# Design review: a minibinder against a putative gamma-glutamylcyclotransferase

The target is a putative gamma-glutamylcyclotransferase from leotiomyceta.

Target sequence: MNPEVANEIENRQQEPTPERKPYIPLPPPAPPSPSYYEELRRRFPPPPPLPPDAGRLPGDPADRANHDPAQEKPPFKPCHLFFYGSLMDPEVLQSVLGLPELPVLQKGWVTGFTIKMWGIYPALIPKDGDTKVMGAVWKVDEPSQFLRLMEYETEAYKWCPCTVHLCDGGVLPESRTFIWAGDPASKDLEDGSFDLERYQKYFKPSVVRKHTTE

Starting binder sequence: MTVEEVEEIAKRLIPEYPNMRLKAVLEGPGFFIIRITYTDEDGDERIFFFPLDAPSKRITREELEKEIRAFLEGIKEMYEDEAEARRRRRRR

Computed backbone of the complex, before any changes:
Amino acid sequence: MNPEVANEIENRQQEPTPERKPYIPLPPPAPPSPSYYEELRRRFPPPPPLPPDAGRLPGDPADRANHDPAQEKPPFKPCHLFFYGSLMDPEVLQSVLGLPELPVLQKGWVTGFTIKMWGIYPALIPKDGDTKVMGAVWKVDEPSQFLRLMEYETEAYKWCPCTVHLCDGGVLPESRTFIWAGDPASKDLEDGSFDLERYQKYFKPSVVRKHTTE
Amino acid sequence: MTVEEVEEIAKRLIPEYPNMRLKAVLEGPGFFIIRITYTDEDGDERIFFFPLDAPSKRITREELEKEIRAFLEGIKEMYEDEAEARRRRRRR
Repeated sequence: MNPEVANEIENRQQEPTPERKPYIPLPPPAPPSPSYYEELRRRFPPPPPLPPDAGRLPGDPADRANHDPAQEKPPFKPCHLFFYGSLMDPEVLQSVLGLPELPVLQKGWVTGFTIKMWGIYPALIPKDGDTKVMGAVWKVDEPSQFLRLMEYETEAYKWCPCTVHLCDGGVLPESRTFIWAGDPASKDLEDGSFDLERYQKYFKPSVVRKHTTE
Repeated sequence: MTVEEVEEIAKRLIPEYPNMRLKAVLEGPGFFIIRITYTDEDGDERIFFFPLDAPSKRITREELEKEIRAFLEGIKEMYEDEAEARRRRRRR
């Protein structure tokens, strides 16, 4: 149903004067001081480094290049993540995170973004306006889960803060989502919309493996 | 499993699929990415990315080949279905 809201139509910019929501809300009047950097780090905490023994596979190329001195890690704060692509499927999310049970996600939306397509994967791009991007929210309780999601999203995406509006009426103002990390005008991005049922039909079998290895 | 092994498999499989070309096999933190393009009859090119995450690096060569083949079949089936739907719309 929501593919009929068609990001394609909204990409024609038929509606003037939408509100702009930057995907990285830098505080423009903040002075270049230690408090400015502390506020920026609070808004966009760096991803936690992988622990040396976090279950990395033997022979992982990272073993040769990424031995960092152990640093004091800040306590991980559980956060809600907004998904608008393949991770909206509970079986995909379960498979990616190795969850023992099927996760339960809540439906919701964000504004201040639009969707472009990077191959079969949707990518959020900042865009002024009230257009809703529909998706699903799940609470990440463990840092290993957040790290795993960052690995699944690759370097093509980066996380940013967002406010999620739940379909049942709640609001989650300190949520996170993954947005396109590259140039919003990249030639690799195409107009289009994400169709979850199409992903499930054609591409989910290449991602989800539970009991059959044939 | 190395990026060279993944590329070798992709180079062997992709020629079985007309209109597809391997553009790159990239290695990131804990992932490989296979970049494939599909060119339709009108010359329009679409780009597909198939990420292989860190657990996929432990699978056998045969299992990896099955995963890559399943992805390529997904692209093929999607375009065949879209082409059939387009022909139905244009007959009237």

None of these binders has been made or assayed; all structures and outcomes are computed.

## Trial 1: R46H

R46H is predicted to weaken binding relative to the starting design, which remains the current lead. R46, on the binder's third strand, has no stable contact with the target, and the variant cannot be placed reliably, so the contacts do not explain the loss.

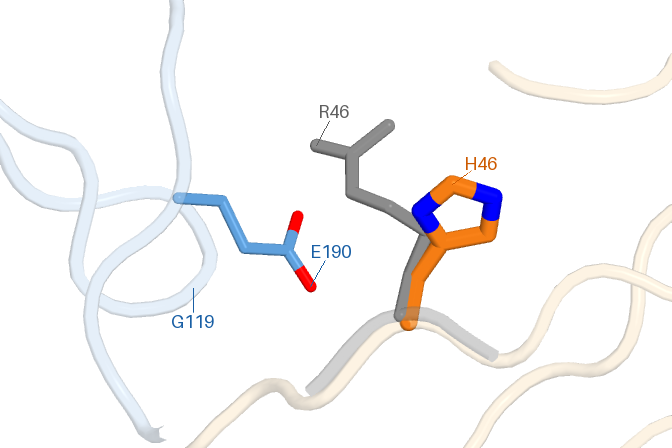
R46H overlaid on the earlier pose near target G119 and E190, with the old side chain gray, the new one orange and target residues blue. Dashes in these pictures mark polar contacts in a single prediction; a bond that most other predictions lack is treated as absent in the text.

## Trial 2: E63A and F71V

Where E63A and F71V are made, predicted affinity slips. Both lie on the binder's second helix, where F71 rests against target F203 and E63 has no steady partner. The variant has no dependable pose. Valine may be too short to replace the ring, though either change could be responsible.

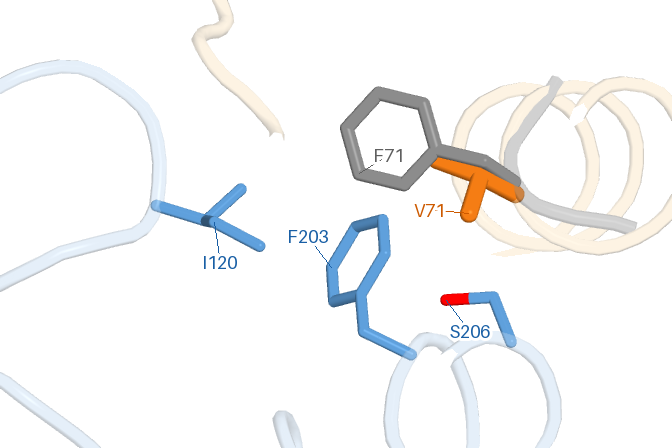
F71V overlaid on the earlier pose, with target I120, F203 and S206.

## Trial 3: D53N and E67K

The variant with D53N and E67K is expected to bind far more avidly than the current lead. On the third strand, D53 has no lasting contact, whereas N53 hydrogen-bonds to the backbone of target E151 and lies against E151 and T154. On the second helix, E67 grazes target S206 and R209, and K67 only S206. The binder shifts, bringing its F49 against target D188.

A neutral amide that donates hydrogen bonds plausibly suits the acidic E151 better than a carboxylate does, but neither change is tested alone. Both carry forward.

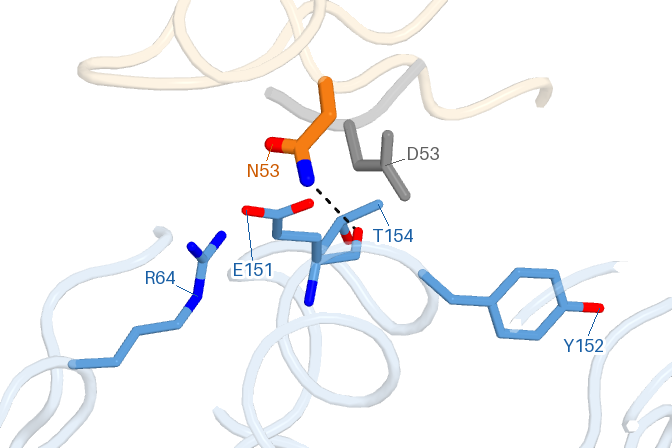
D53N with target R64, E151, Y152 and T154, the old binder overlaid on the new pose.

## Trial 4: F71L

If F71L is made, the binder is predicted to bind about equally well. Leucine trades the ring's contacts with target I120 and F203 for S206. As the pose shifts, binder F50 reaches target I120 and Y121, and binder F31 reaches A156. These gains may offset the losses, which include binder R35's salt bridge to D188 and binder F49's contact with G119. The current lead keeps F71.

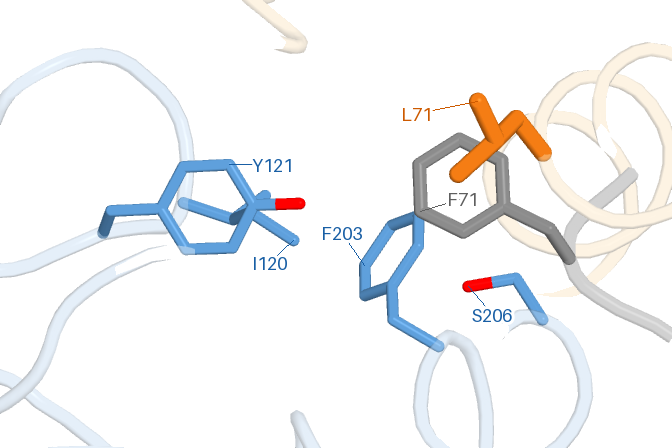
F71L with target I120, Y121, F203 and S206.

## Trial 5: I33M and F71T

The I33M and F71T mutant looks like a large step backward in the predictions. I33, on the second strand, sits against target W118, which methionine only brushes. T71 skims target F203 and S206 instead of packing against I120 and F203, and the binder docks differently. A small polar residue probably serves this hydrophobic patch poorly, although I33M may share the blame.

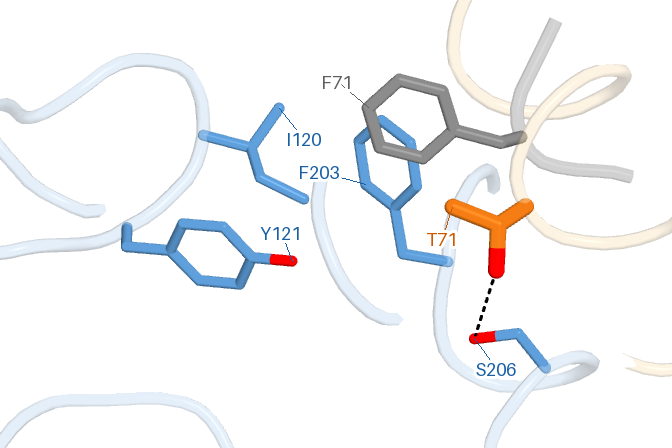
F71T with target I120, Y121, F203 and S206.

## Trial 6: G28E and F31W

Computationally, the binder carrying G28E and F31W compares very unfavorably with the current lead. First-strand position 28 holds no stable contact either way. On the second strand, F31 lies against target E155, while W31 meets target P28 and P29 in a different pose. The indole may be too bulky for the original site, or losing glycine may strain the binder's backbone.

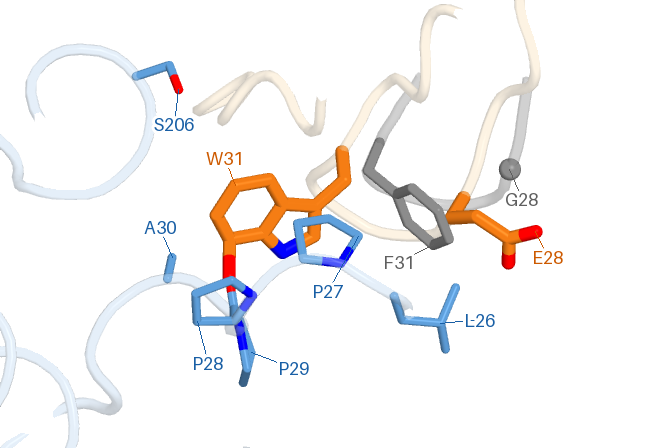
F31W and G28E with target L26 through A30 and S206, the old binder overlaid on the new pose.

## Trial 7: E7D and P51E

Together, E7D and P51E weaken predicted binding. First-helix position 7 has no steady partner in either form. Third-strand P51 nestles against target W118 and Y121, whereas E51 touches and hydrogen-bonds to target Y36 in another binding mode. Those aromatic rings likely prefer proline's nonpolar ring to a charge, though the pairing leaves this unproven.

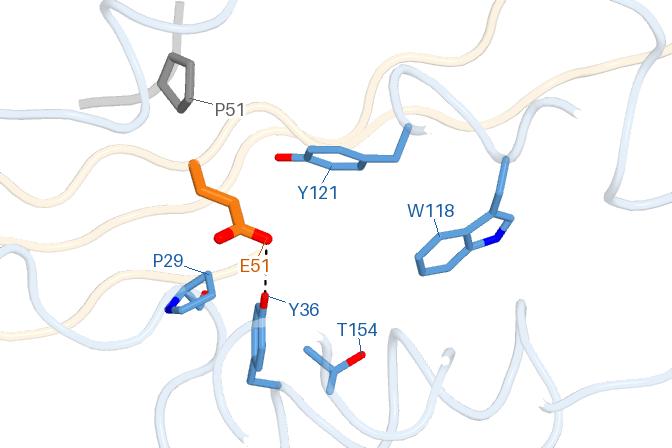
P51E with target P29, Y36, W118, Y121 and T154.

## Trial 8: N53F

Where N53F is made, modelled affinity drops. Phenylalanine still touches target E151 in a shifted pose, but loses the backbone hydrogen bond and the T154 contact. Like aspartate, it has no side-chain donor, which suggests that hydrogen bonding matters more than bulk here.

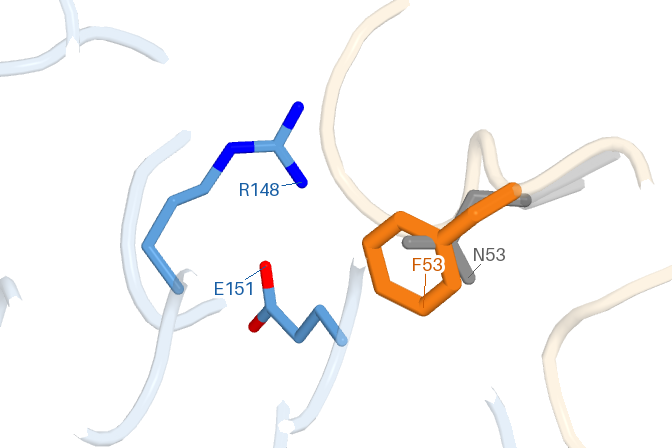
N53F with target R148 and E151, the old binder overlaid on the new pose.

## Trial 9: L26I and F49H

The variant with L26I and F49H is expected to bind less avidly than the current lead. The binder's first-strand L26 touches the target's Y23 and L26, and isoleucine gives these up. Third-strand F49 covers target W118, G119 and D188, while histidine retains only W118. Binder F50 gains target S206 as the pose shifts, but lost packing at either changed site may outweigh that.

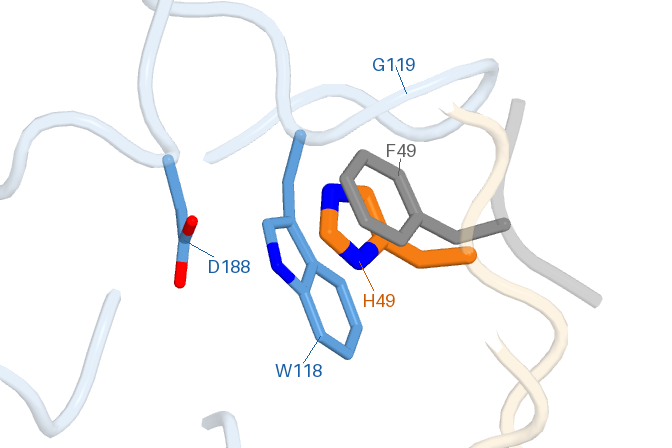
F49H with target W118, G119 and D188.

## Trial 10: F49G

If F49G is made, the binder is predicted to bind far worse. The ring that meets target W118, G119 and D188 is gone, and no reliable pose emerges. Glycine probably costs both nonpolar surface and strand rigidity.

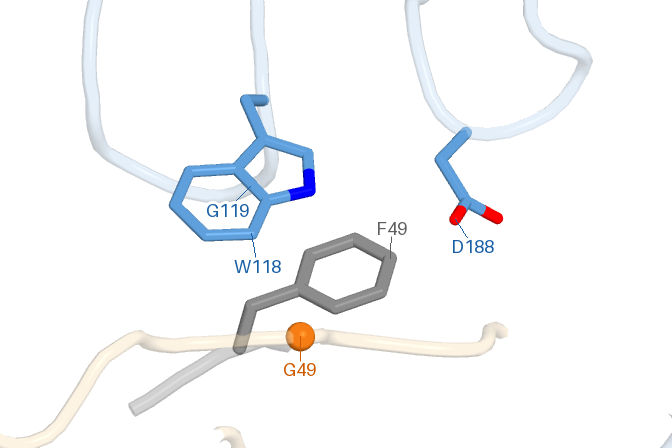
F49G overlaid on the earlier pose, with target W118, G119 and D188.

## Trial 11: M78L

Frankly, the M78L mutant looks like a major setback for predicted binding. From the second helix, M78 spans target R198, Y202 and F203. Leucine keeps only R198, and the binder sits differently. Both are hydrophobic, so methionine's longer, flexible, unbranched chain seems to be what reaches the aromatic rings.

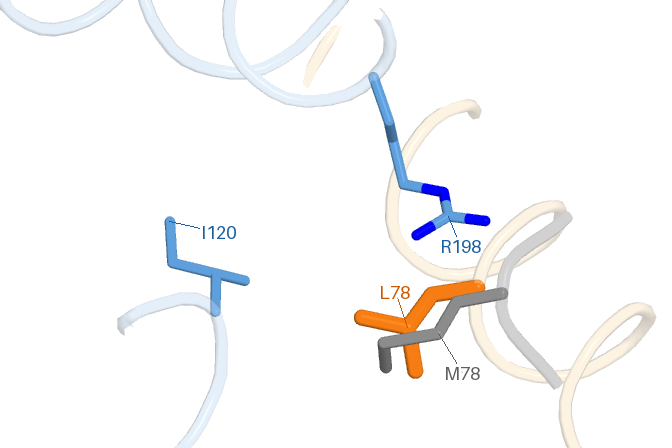
M78L with target I120 and R198, the old binder overlaid on the new pose.

## Trial 12: E27K

Computationally, the binder carrying E27K compares favorably with the current lead. First-strand E27 just grazes target I9, and lysine finds no steady partner. The benefit may be indirect: the pose shifts, and R58, in a binder loop, gains a salt bridge with target E151. E27K carries forward.

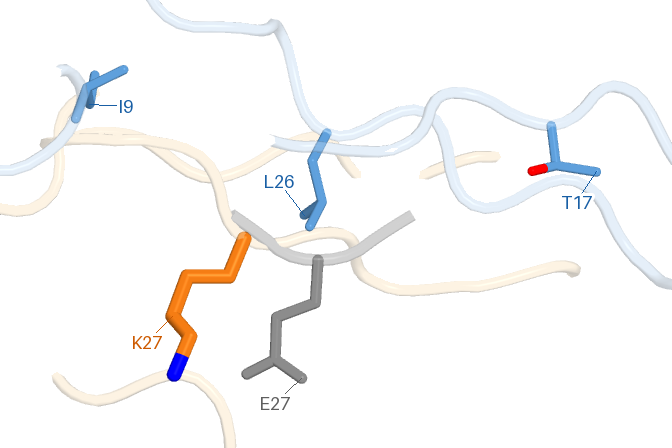
E27K with target I9, T17 and L26.

## Trial 13: F49P and P55N

Together, F49P and P55N improve predicted binding. P49 keeps target W118 and G119 while releasing D188, and loop position 55 has no stable contact before or after. In the adjusted pose, binder K67 hydrogen-bonds to the backbone of target S206.

Proline may supply a compact nonpolar surface that neither glycine nor the more polar histidine offers, but its effect cannot be separated from that of P55N. Both carry forward.

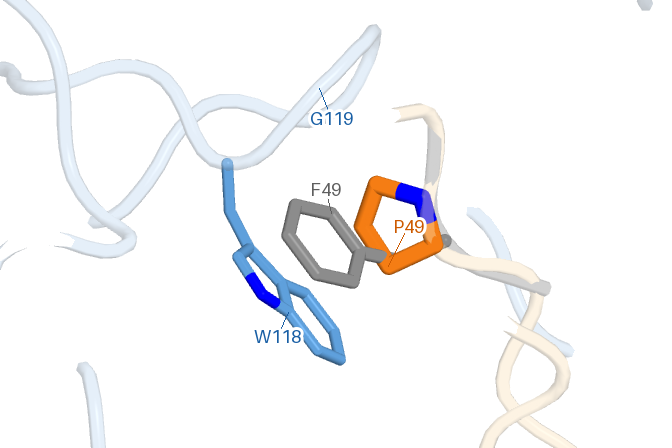
F49P with target W118 and G119, the old binder overlaid on the new pose.

## Trial 14: F31D and R46H

Where F31D and R46H are made, predicted affinity is roughly preserved. Binder F31 lies along target T154, E155 and A156. Aspartate loses A156 and hydrogen-bonds to the E155 backbone, a gain perhaps offset by the neighboring negative charges. Binder position 46 again has no steady contact, leaving it unclear why R46H is tolerated this time. Neither change is kept.

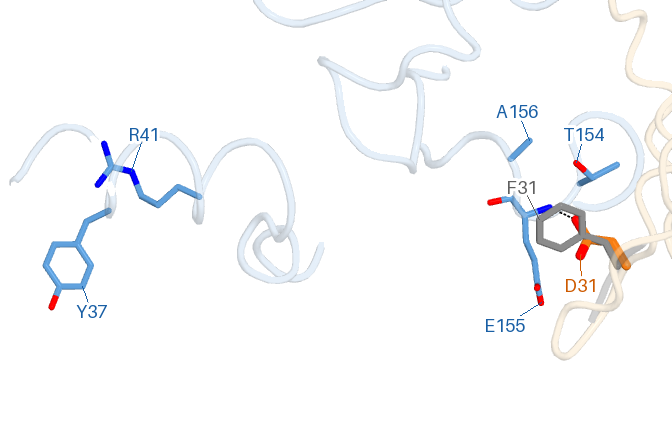
F31D with target Y37, R41, T154, E155 and A156.

## Trial 15: G43Y and D81I

The variant with G43Y and D81I is expected to bind far less avidly than the current lead. Third-strand position 43 makes no lasting contact either way. Second-helix D81 forms a salt bridge with target K201 and both touches and hydrogen-bonds to Y202, all of which isoleucine loses.

In the shifted pose, binder F31 also leaves target E155 and A156, while binder E77 gains a hydrogen bond to Y202 and binder F48 reaches G119. The missing carboxylate is the likelier cause, though it is not isolated.

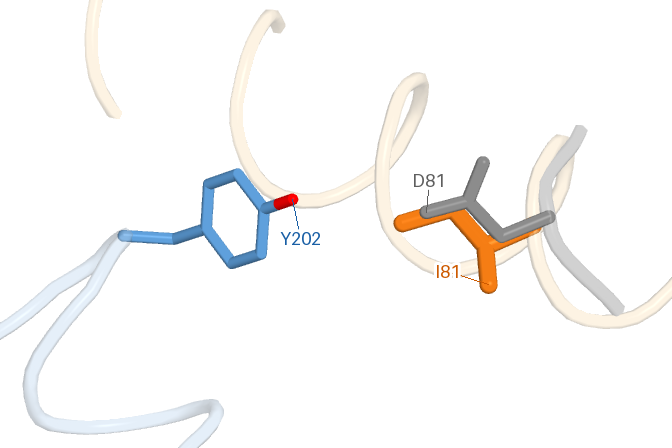
D81I with target Y202, the old binder overlaid on the new pose.

## Trial 16: R21Q and E45D

If R21Q and E45D are made, the binder is predicted to bind about as well as before. These first- and third-strand positions have no steady target partners in either form. A shift eases the like-charge approach of binder R58 to target R148, without evident benefit. The current lead stands.

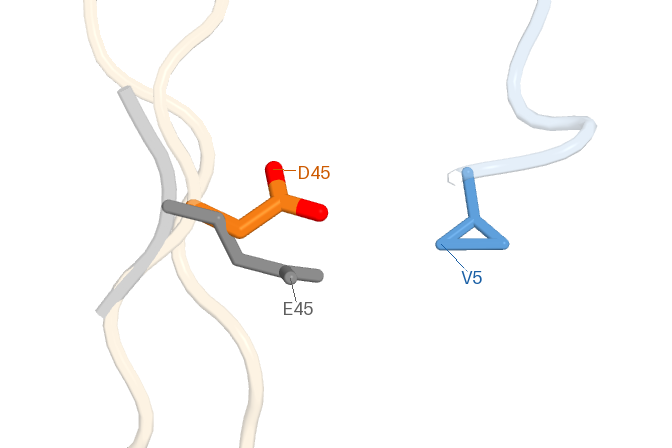
E45D with target V5, the old binder overlaid on the new pose.

## The design with E27K, F49P, D53N, P55N and E67K

The best design comes from trial 13. It has a confidently modelled interface and is predicted to bind far better than the start.

Final sequence: MTVEEVEEIAKRLIPEYPNMRLKAVLKGPGFFIIRITYTDEDGDERIFPFPLNANSKRITREELEKKIRAFLEGIKEMYEDEAEARRRRRRR

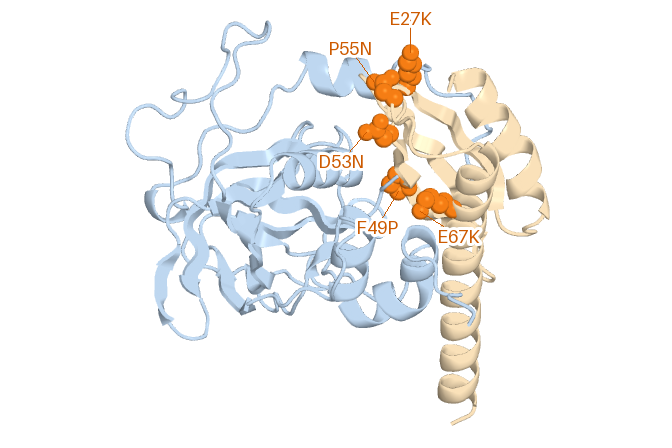
The final complex, with the target pale blue, the binder pale orange and side chains that differ from the start as orange spheres.

## What this target wants

Along the target helix bearing R198, K201, Y202 and F203, the predictions favor methionine at binder position 78, a sizeable hydrophobic residue at 71 (phenylalanine or leucine) and probably a carboxylate at 81. Across target W118 to Y121, they favor nonpolar packing from binder I33, F48, P51 and either proline or phenylalanine at 49.

Polar contacts complete the modelled interface: binder R35, R58 and E63 pair with target D188, E151 and R209, respectively, and binder K67 bonds to the S206 backbone. Asparagine is favored at binder position 53, although its hydrogen bond is not among the final contacts. Binder F31 covers target T154 to A156, where aspartate is also tolerated alongside R46H.

The predictions argue most directly against M78L and F49G, and also against N53F and, in the starting design, R46H. With less certainty, since these come paired with other changes, they discourage valine or threonine at binder position 71, glutamate at 51, histidine at 49, tryptophan at 31 and isoleucine at 81.